# Designing a minibinder for a DICT domain-containing protein

The surface this binder covers centres on an exposed β-strand of a DICT domain-containing protein from Haloplanus aerogenes. The strand offers backbone hydrogen bonds and tryptophan side chains, and it is flanked by polar loops and neighbouring helices.

Target sequence: MISRYIEQLAWQHESGRLRSSFQRLSRLDDERGTRDVYRTLGETDLNVHVYGVPDWLPPKTFPGVIHAGYHGEFRSSWFVVFHSEAADARTAALVAERVDTNEWEALWTFDDERVRAVNRYIERSL

Starting binder, 84 residues: NSKLKKAVRLKKYTKKGKNYLDIYVDLTKVKKKDDKKVLKLVKKILKKNKKKIIDILFIFRFKDGQFDLVDDIQKEAIKILEEN

In silico complex, binder last:
Amino acid sequence: MISRYIEQLAWQHESGRLRSSFQRLSRLDDERGTRDVYRTLGETDLNVHVYGVPDWLPPKTFPGVIHAGYHGEFRSSWFVVFHSEAADARTAALVAERVDTNEWEALWTFDDERVRAVNRYIERSL
Amino acid sequence: NSKLKKAVRLKKYTKKGKNYLDIYVDLTKVKKKDDKKVLKLVKKILKKNKKKIIDILFIFRFKDGQFDLVDDIQKEAIKILEEN
Repeated sequence: MISRYIEQLAWQHESGRLRSSFQRLSRLDDERGTRDVYRTLGETDLNVHVYGVPDWLPPKTFPGVIHAGYHGEFRSSWFVVFHSEAADARTAALVAERVDTNEWEALWTFDDERVRAVNRYIERSL
Repeated sequence: NSKLKKAVRLKKYTKKGKNYLDIYVDLTKVKKKDDKKVLKLVKKILKKNKKKIIDILFIFRFKDGQFDLVDDIQKEAIKILEEN
């Protein structure tokens, strides 16, 4: 799973920013391993941001920033993005979007400039 | 096999002193029986180019039933890119 790979990059570095979408926020609590992964990420210096339709809300003790919404981007996009300013950090972005009923477009990159652009897009659009 | 080469297109370029390889993978016309052939083609491209390129971008186009193939391509690409 490429999303787990990017989460692991972030966890190993222990600082920087991780942005992850879940389509529905309840996936943070009801998927095997996801709850434990994000608890572990919360024990680092990472700035963790999670995105999804608020069918459930994490407790106030959740170590990250919660972005909740109902518009189509929350339902039709999937992303995991890790960026750090540190010279030794390996940054990465995966973004997938539904572009038609039965079609998707996705990008996946390790390029620092492109990862920064993806972060700006997410900040602007969600 | 020549149809499969149309599913994978490459763009190599230099920007701000960095060498890029953009790999466009259009899976929308790839039949399930040809999944492993597309995976093998992408792996071959990566092995040939990995030492000459500073950064790689994948751009996928695919249908709902092809998420597993995209995931397999990405897993194998990570494996190849981390071999050193």

All structures and effects on binding described here are computed rather than measured, and they may be mistaken.

The binder's third strand pairs with the target's, joining binder F58, F60 and F62 to target W108, A106 and W104 through their backbones. Its third helix lies against the target's N-terminus. Each design mutates the incumbent, the best design so far.

## The rim of the interface

The first design, V38F+I56V, is predicted to strengthen binding. Binder position 38, in the second helix, has no lasting target contact with either side chain, and loop position 56 only grazes target W108, T109 and F110 before and after. Elsewhere, binder I54 settles against target F110 and binder L81 against target R90, while binder K16 loses its salt bridge to target E113. The benefit may be indirect, and neither mutation can be credited alone. This design becomes the incumbent.

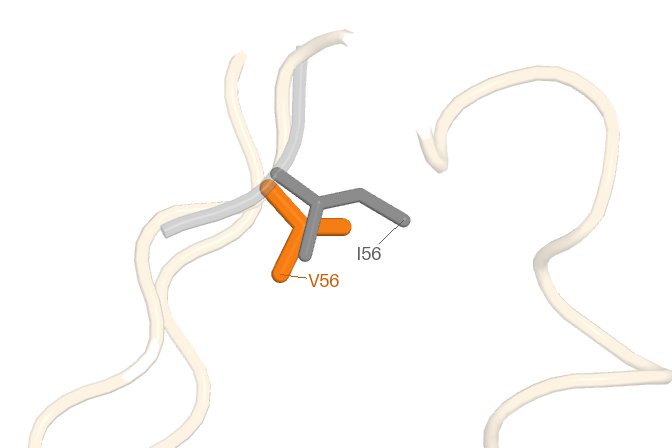
Binder mutation I56V, with the old side chain gray and the new one orange; target residues, blue in close-ups, are too distant to appear here. Each close-up shows one of several predicted models, with close polar atoms joined by dashes; the description keeps to bonds found in a majority of the models.

With D22W, predicted affinity is much lower. Binder D22, on the second strand, forms a salt bridge with target R114, whereas tryptophan hardly meets that arginine. The extra bulk apparently cannot replace a complementary charge, and D22 stays.

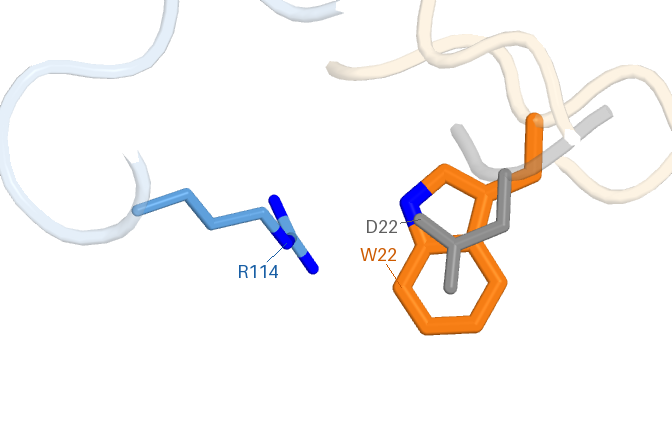
Binder mutation D22W beside target R114.

E82K is expected to give a weaker binder. Both side chains at this third-helix position only brush target Y5, so the direct contact explains little. Binder I54 and L81 lose their contacts with target F110 and R90, respectively, suggesting that the charge reversal unsettles the surrounding packing. The mutation is dropped.

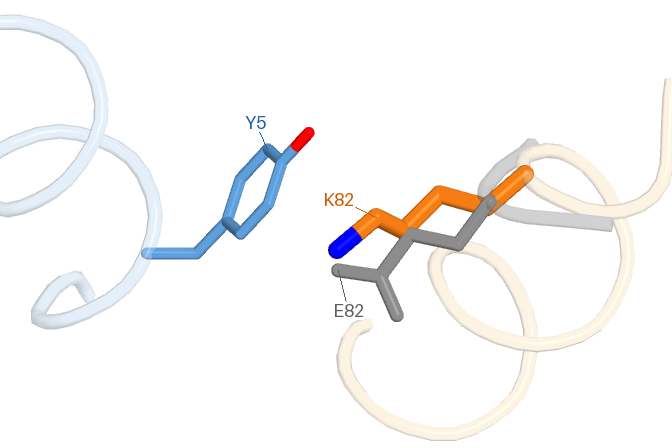
Binder mutation E82K near target Y5.

For K63P+K75F, predicted binding is greatly reduced. Proline rests against target N102, which the lysine only skims, and the new phenylalanine in the third helix makes faint contact with target M1 and I2. Binder D64, however, stops packing against target N102. Proline restricts the backbone and may distort the end of the third strand, but the two mutations cannot be separated. Neither is kept.

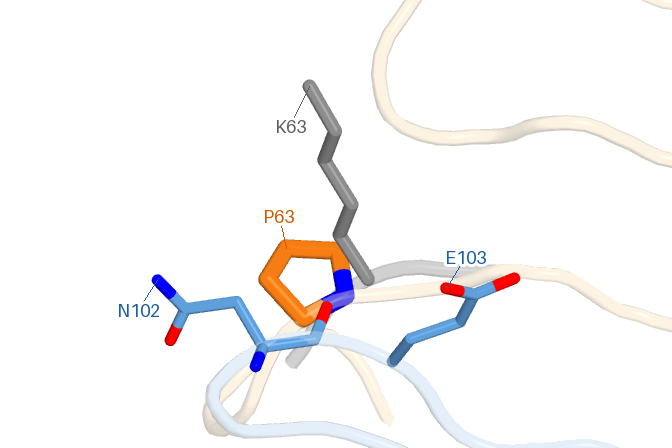
Binder mutation K63P with target N102 and E103.

## The paired strands and their flanking loops

I54F+F60L is predicted to weaken binding. At the end of the binder's second helix, position 54 trades its contact with target F110 for a marginal one with target D111. Binder L60 keeps the backbone hydrogen bond to target A106 and leans on target W108, which binder I78 no longer contacts. Either mutation could be responsible, and the incumbent stands.

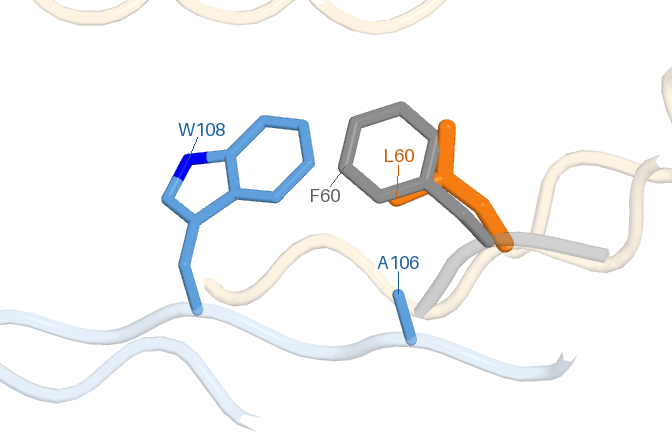
Binder mutation F60L with target A106 and W108.

I54L leaves predicted binding essentially unchanged. Leucine preserves the contact with target F110 and also reaches target R90, while binder L81 moves from that arginine to target Y5. A similar aliphatic side chain seems to redistribute contacts without a net gain, so I54 remains.

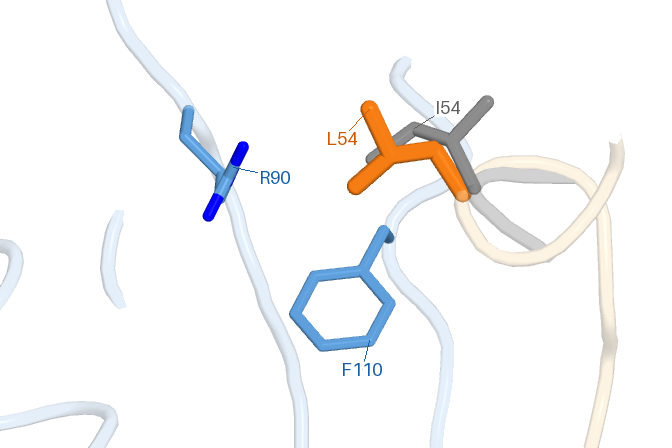
Binder mutation I54L with target R90 and F110.

The D64Y design is expected to be a much weaker binder. In the loop after the third strand, binder D64 forms a salt bridge with target R98, hydrogen-bonds to target W104 and nestles against target N102. Tyrosine is left with only backbone hydrogen bonding to target N102. This polar niche probably needs a short carboxylate, which supplies both charge and hydrogen-bond acceptors. The aspartate is retained.

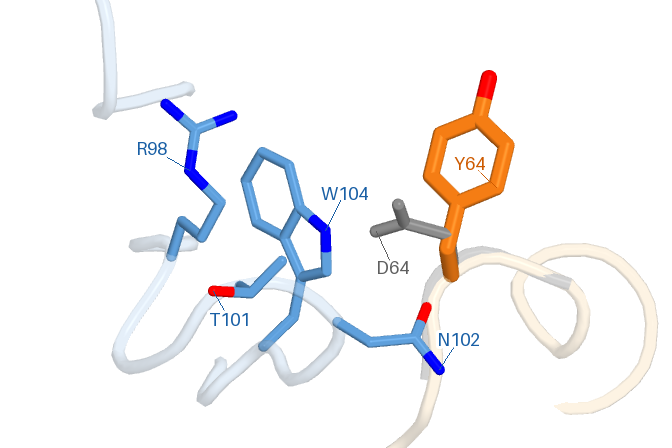
Binder mutation D64Y among target R98, T101, N102 and W104.

L57K lowers predicted affinity sharply. Binder L57, on the third strand, lies against target L107, T109 and R114. Lysine loses the contact with target L107 and brings a positive charge close to target R114. Poorer hydrophobic packing and repulsion are both likely costs, and the incumbent keeps its leucine.

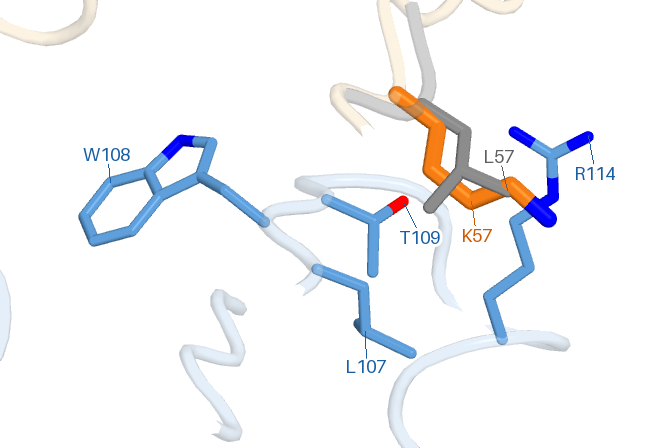
Binder mutation L57K with target L107, W108, T109 and R114.

With V56A, predicted binding is improved. Valine makes only glancing contact with target W108, T109 and F110, whereas alanine forms a backbone hydrogen bond to target T109. Binder Y20 also gains a hydrogen bond to target E113, and binder F60 meets target W108 as binder I78 leaves it. Removing a β-branched side chain may let the loop fit more closely. This design becomes the incumbent, carrying F38 and A56.

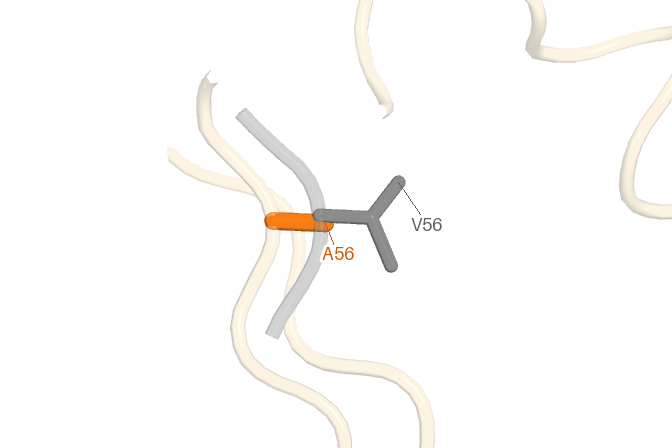
Binder mutation V56A, with no target residue near enough to be drawn.

K18R makes no appreciable difference to predicted affinity. Binder K18, on the second strand, already forms a salt bridge with target D111. Arginine keeps it and adds another to target E113, but binder Y20 loses its hydrogen bond to that glutamate. Gain and loss may cancel, and K18 stays.

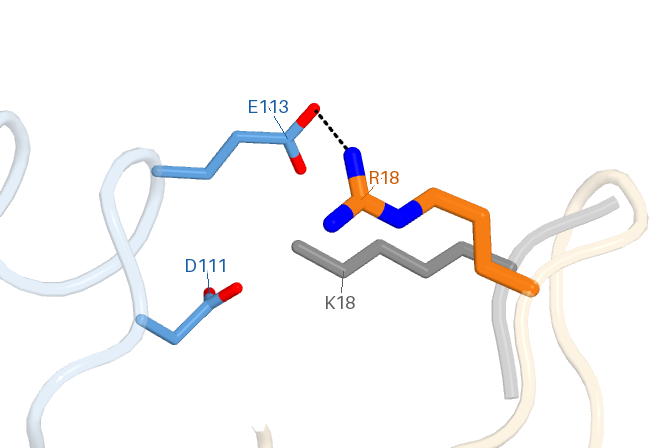
Binder mutation K18R with target D111 and E113.

## Around the target's tryptophans and charged patch

F60K is predicted to weaken binding greatly. Binder F60 hydrogen-bonds to the backbone of target A106 and rests on target W108. Lysine gives up both and lies against target E105, while binder Y13, K18 and Y20 lose polar contacts with target R114, D111 and E113, respectively. The earlier leucine preserves the backbone bond, so a sizeable hydrophobic side chain may help hold the strands together. The lysine is discarded.

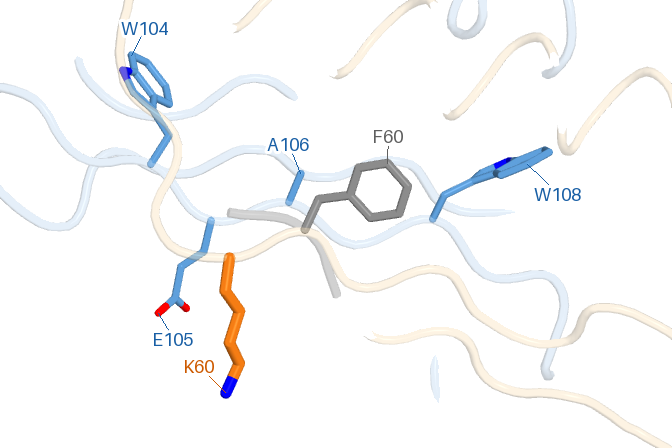
Binder mutation F60K opposite target W104, E105, A106 and W108.

Predicted affinity is lower for Y20W+A77I. Tryptophan stays against target R114 and adds contact with target D111, but lacks the tyrosine's hydrogen bond to target E113. In the third helix, isoleucine touches target W108 as alanine does, while binder A56 loses its bond to target T109. Lost hydrogen bonds may explain the result, though either mutation could contribute. Both are set aside.

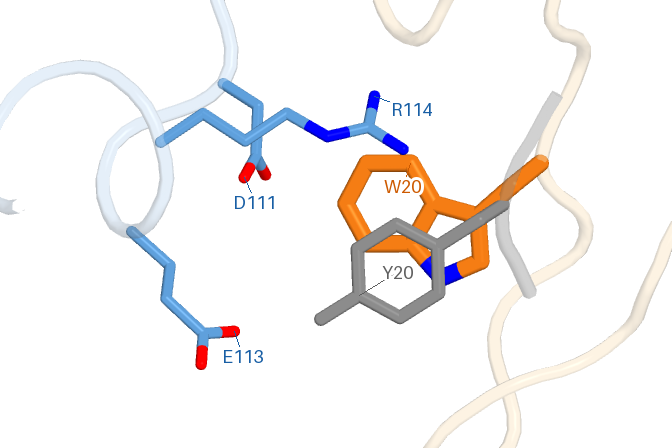
Binder mutation Y20W with target D111, E113 and R114.

F58R is expected to make a far weaker binder. Binder F58 engages target W108 through both backbone pairing and packing. The arginine variant cannot be placed reliably on the target, so its contacts are unknown. A flexible, charged side chain plausibly disrupts this aromatic contact, and F58 is kept.

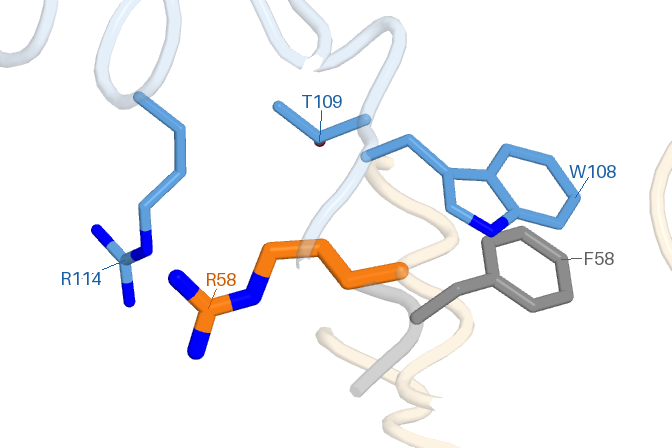
Binder mutation F58R, with the variant overlaid on the incumbent's pose beside target W108, T109 and R114.

F62D+I78Q greatly reduces predicted binding. The binder shifts, and position 62 switches its backbone pairing from target W104 to N102, although it still touches the tryptophan. Binder Q78 loses the isoleucine's contact with target I2, hydrogen-bonding to target Y5 and meeting target F110. Making both hydrophobic positions polar probably removes useful packing, but their separate effects are unknown. The incumbent holds.

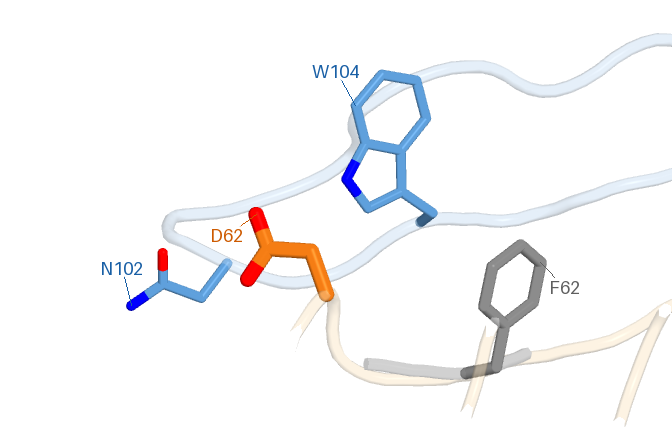
Binder mutation F62D with target N102 and W104, the old binder superimposed on the new pose.

With Y20F+F60G, predicted affinity is far lower. Binder F20 lacks the hydroxyl of tyrosine and holds neither target E113 nor R114. Binder G60 loses the bond to target A106 and the packing against target W108, only skimming target W104 and E105. This fits a need for hydrophobic bulk at position 60, though Y20F may share the cost. Neither mutation is carried forward.

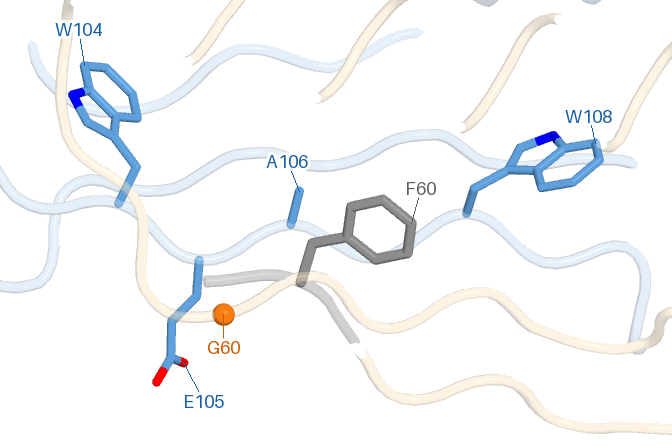
Binder mutation F60G opposite target W104, E105, A106 and W108.

Predicted binding is about the same with D55Q. Binder D55, in the second helix, sits near the like charge of target D111, and neutral glutamine only brushes target D111 and R114. The apparent repulsion seems to cost little, perhaps because solvent screens it. D55 remains.

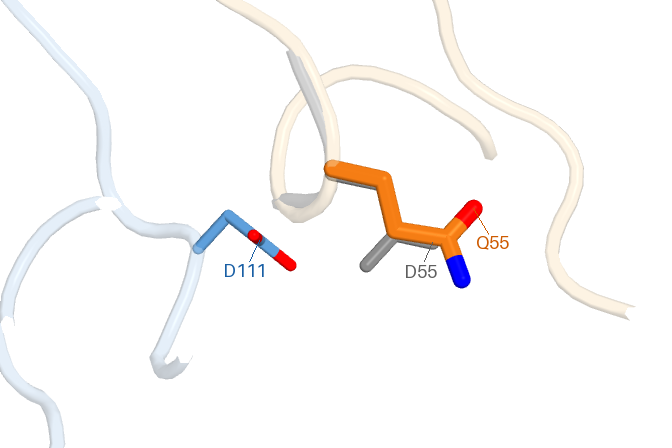
Binder mutation D55Q near target D111.

D55S+F62M is expected to bind about as well as the incumbent. Serine, like glutamine, removes the charge and scarcely contacts target D111 and R114. Methionine preserves the phenylalanine's backbone pairing and packing with target W104, suggesting that another large hydrophobic side chain can serve here, at least alongside D55S. The pair is not adopted.

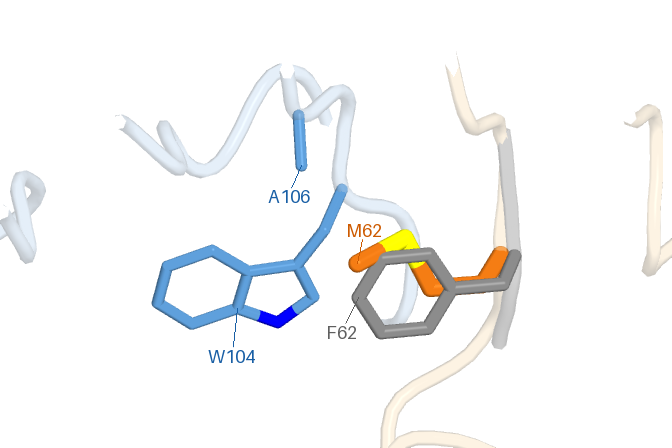
Binder mutation F62M with target W104 and A106.

## The whole interface

The best design is the one produced by V56A. It differs from the start by V38F+I56A, and its predicted affinity is much higher, with a confidently modelled interface.

Final binder: NSKLKKAVRLKKYTKKGKNYLDIYVDLTKVKKKDDKKFLKLVKKILKKNKKKIIDALFIFRFKDGQFDLVDDIQKEAIKILEEN

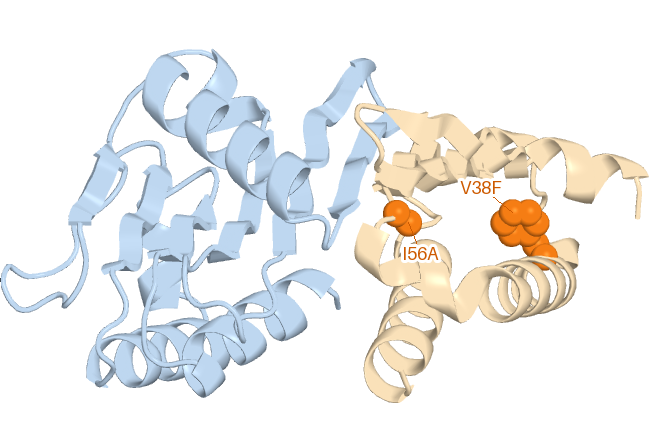
The final complex, with the target pale blue, the binder pale orange and the side chains changed by V38F+I56A as orange spheres.

The predictions favor a binder that pairs with the target's exposed strand and covers target W104 and W108 with hydrophobic side chains. That means phenylalanine at binder positions 58 and 60, phenylalanine or possibly methionine at 62, and leucine at 57 against target L107. Around this core, they favor aspartates at binder positions 22 and 64, facing target R114 and R98, and a small alanine at 56. Binder Y20 and I78 also look worth keeping, although that evidence comes from paired mutations.

The predictions disfavor positive charges at binder positions 57, 58, 60 and 82, and bulky aromatics in place of those aspartates. Proline or glycine in the pairing strand also warrants caution. Adding a salt bridge from binder position 18 or neutralizing position 55 brings no predicted gain.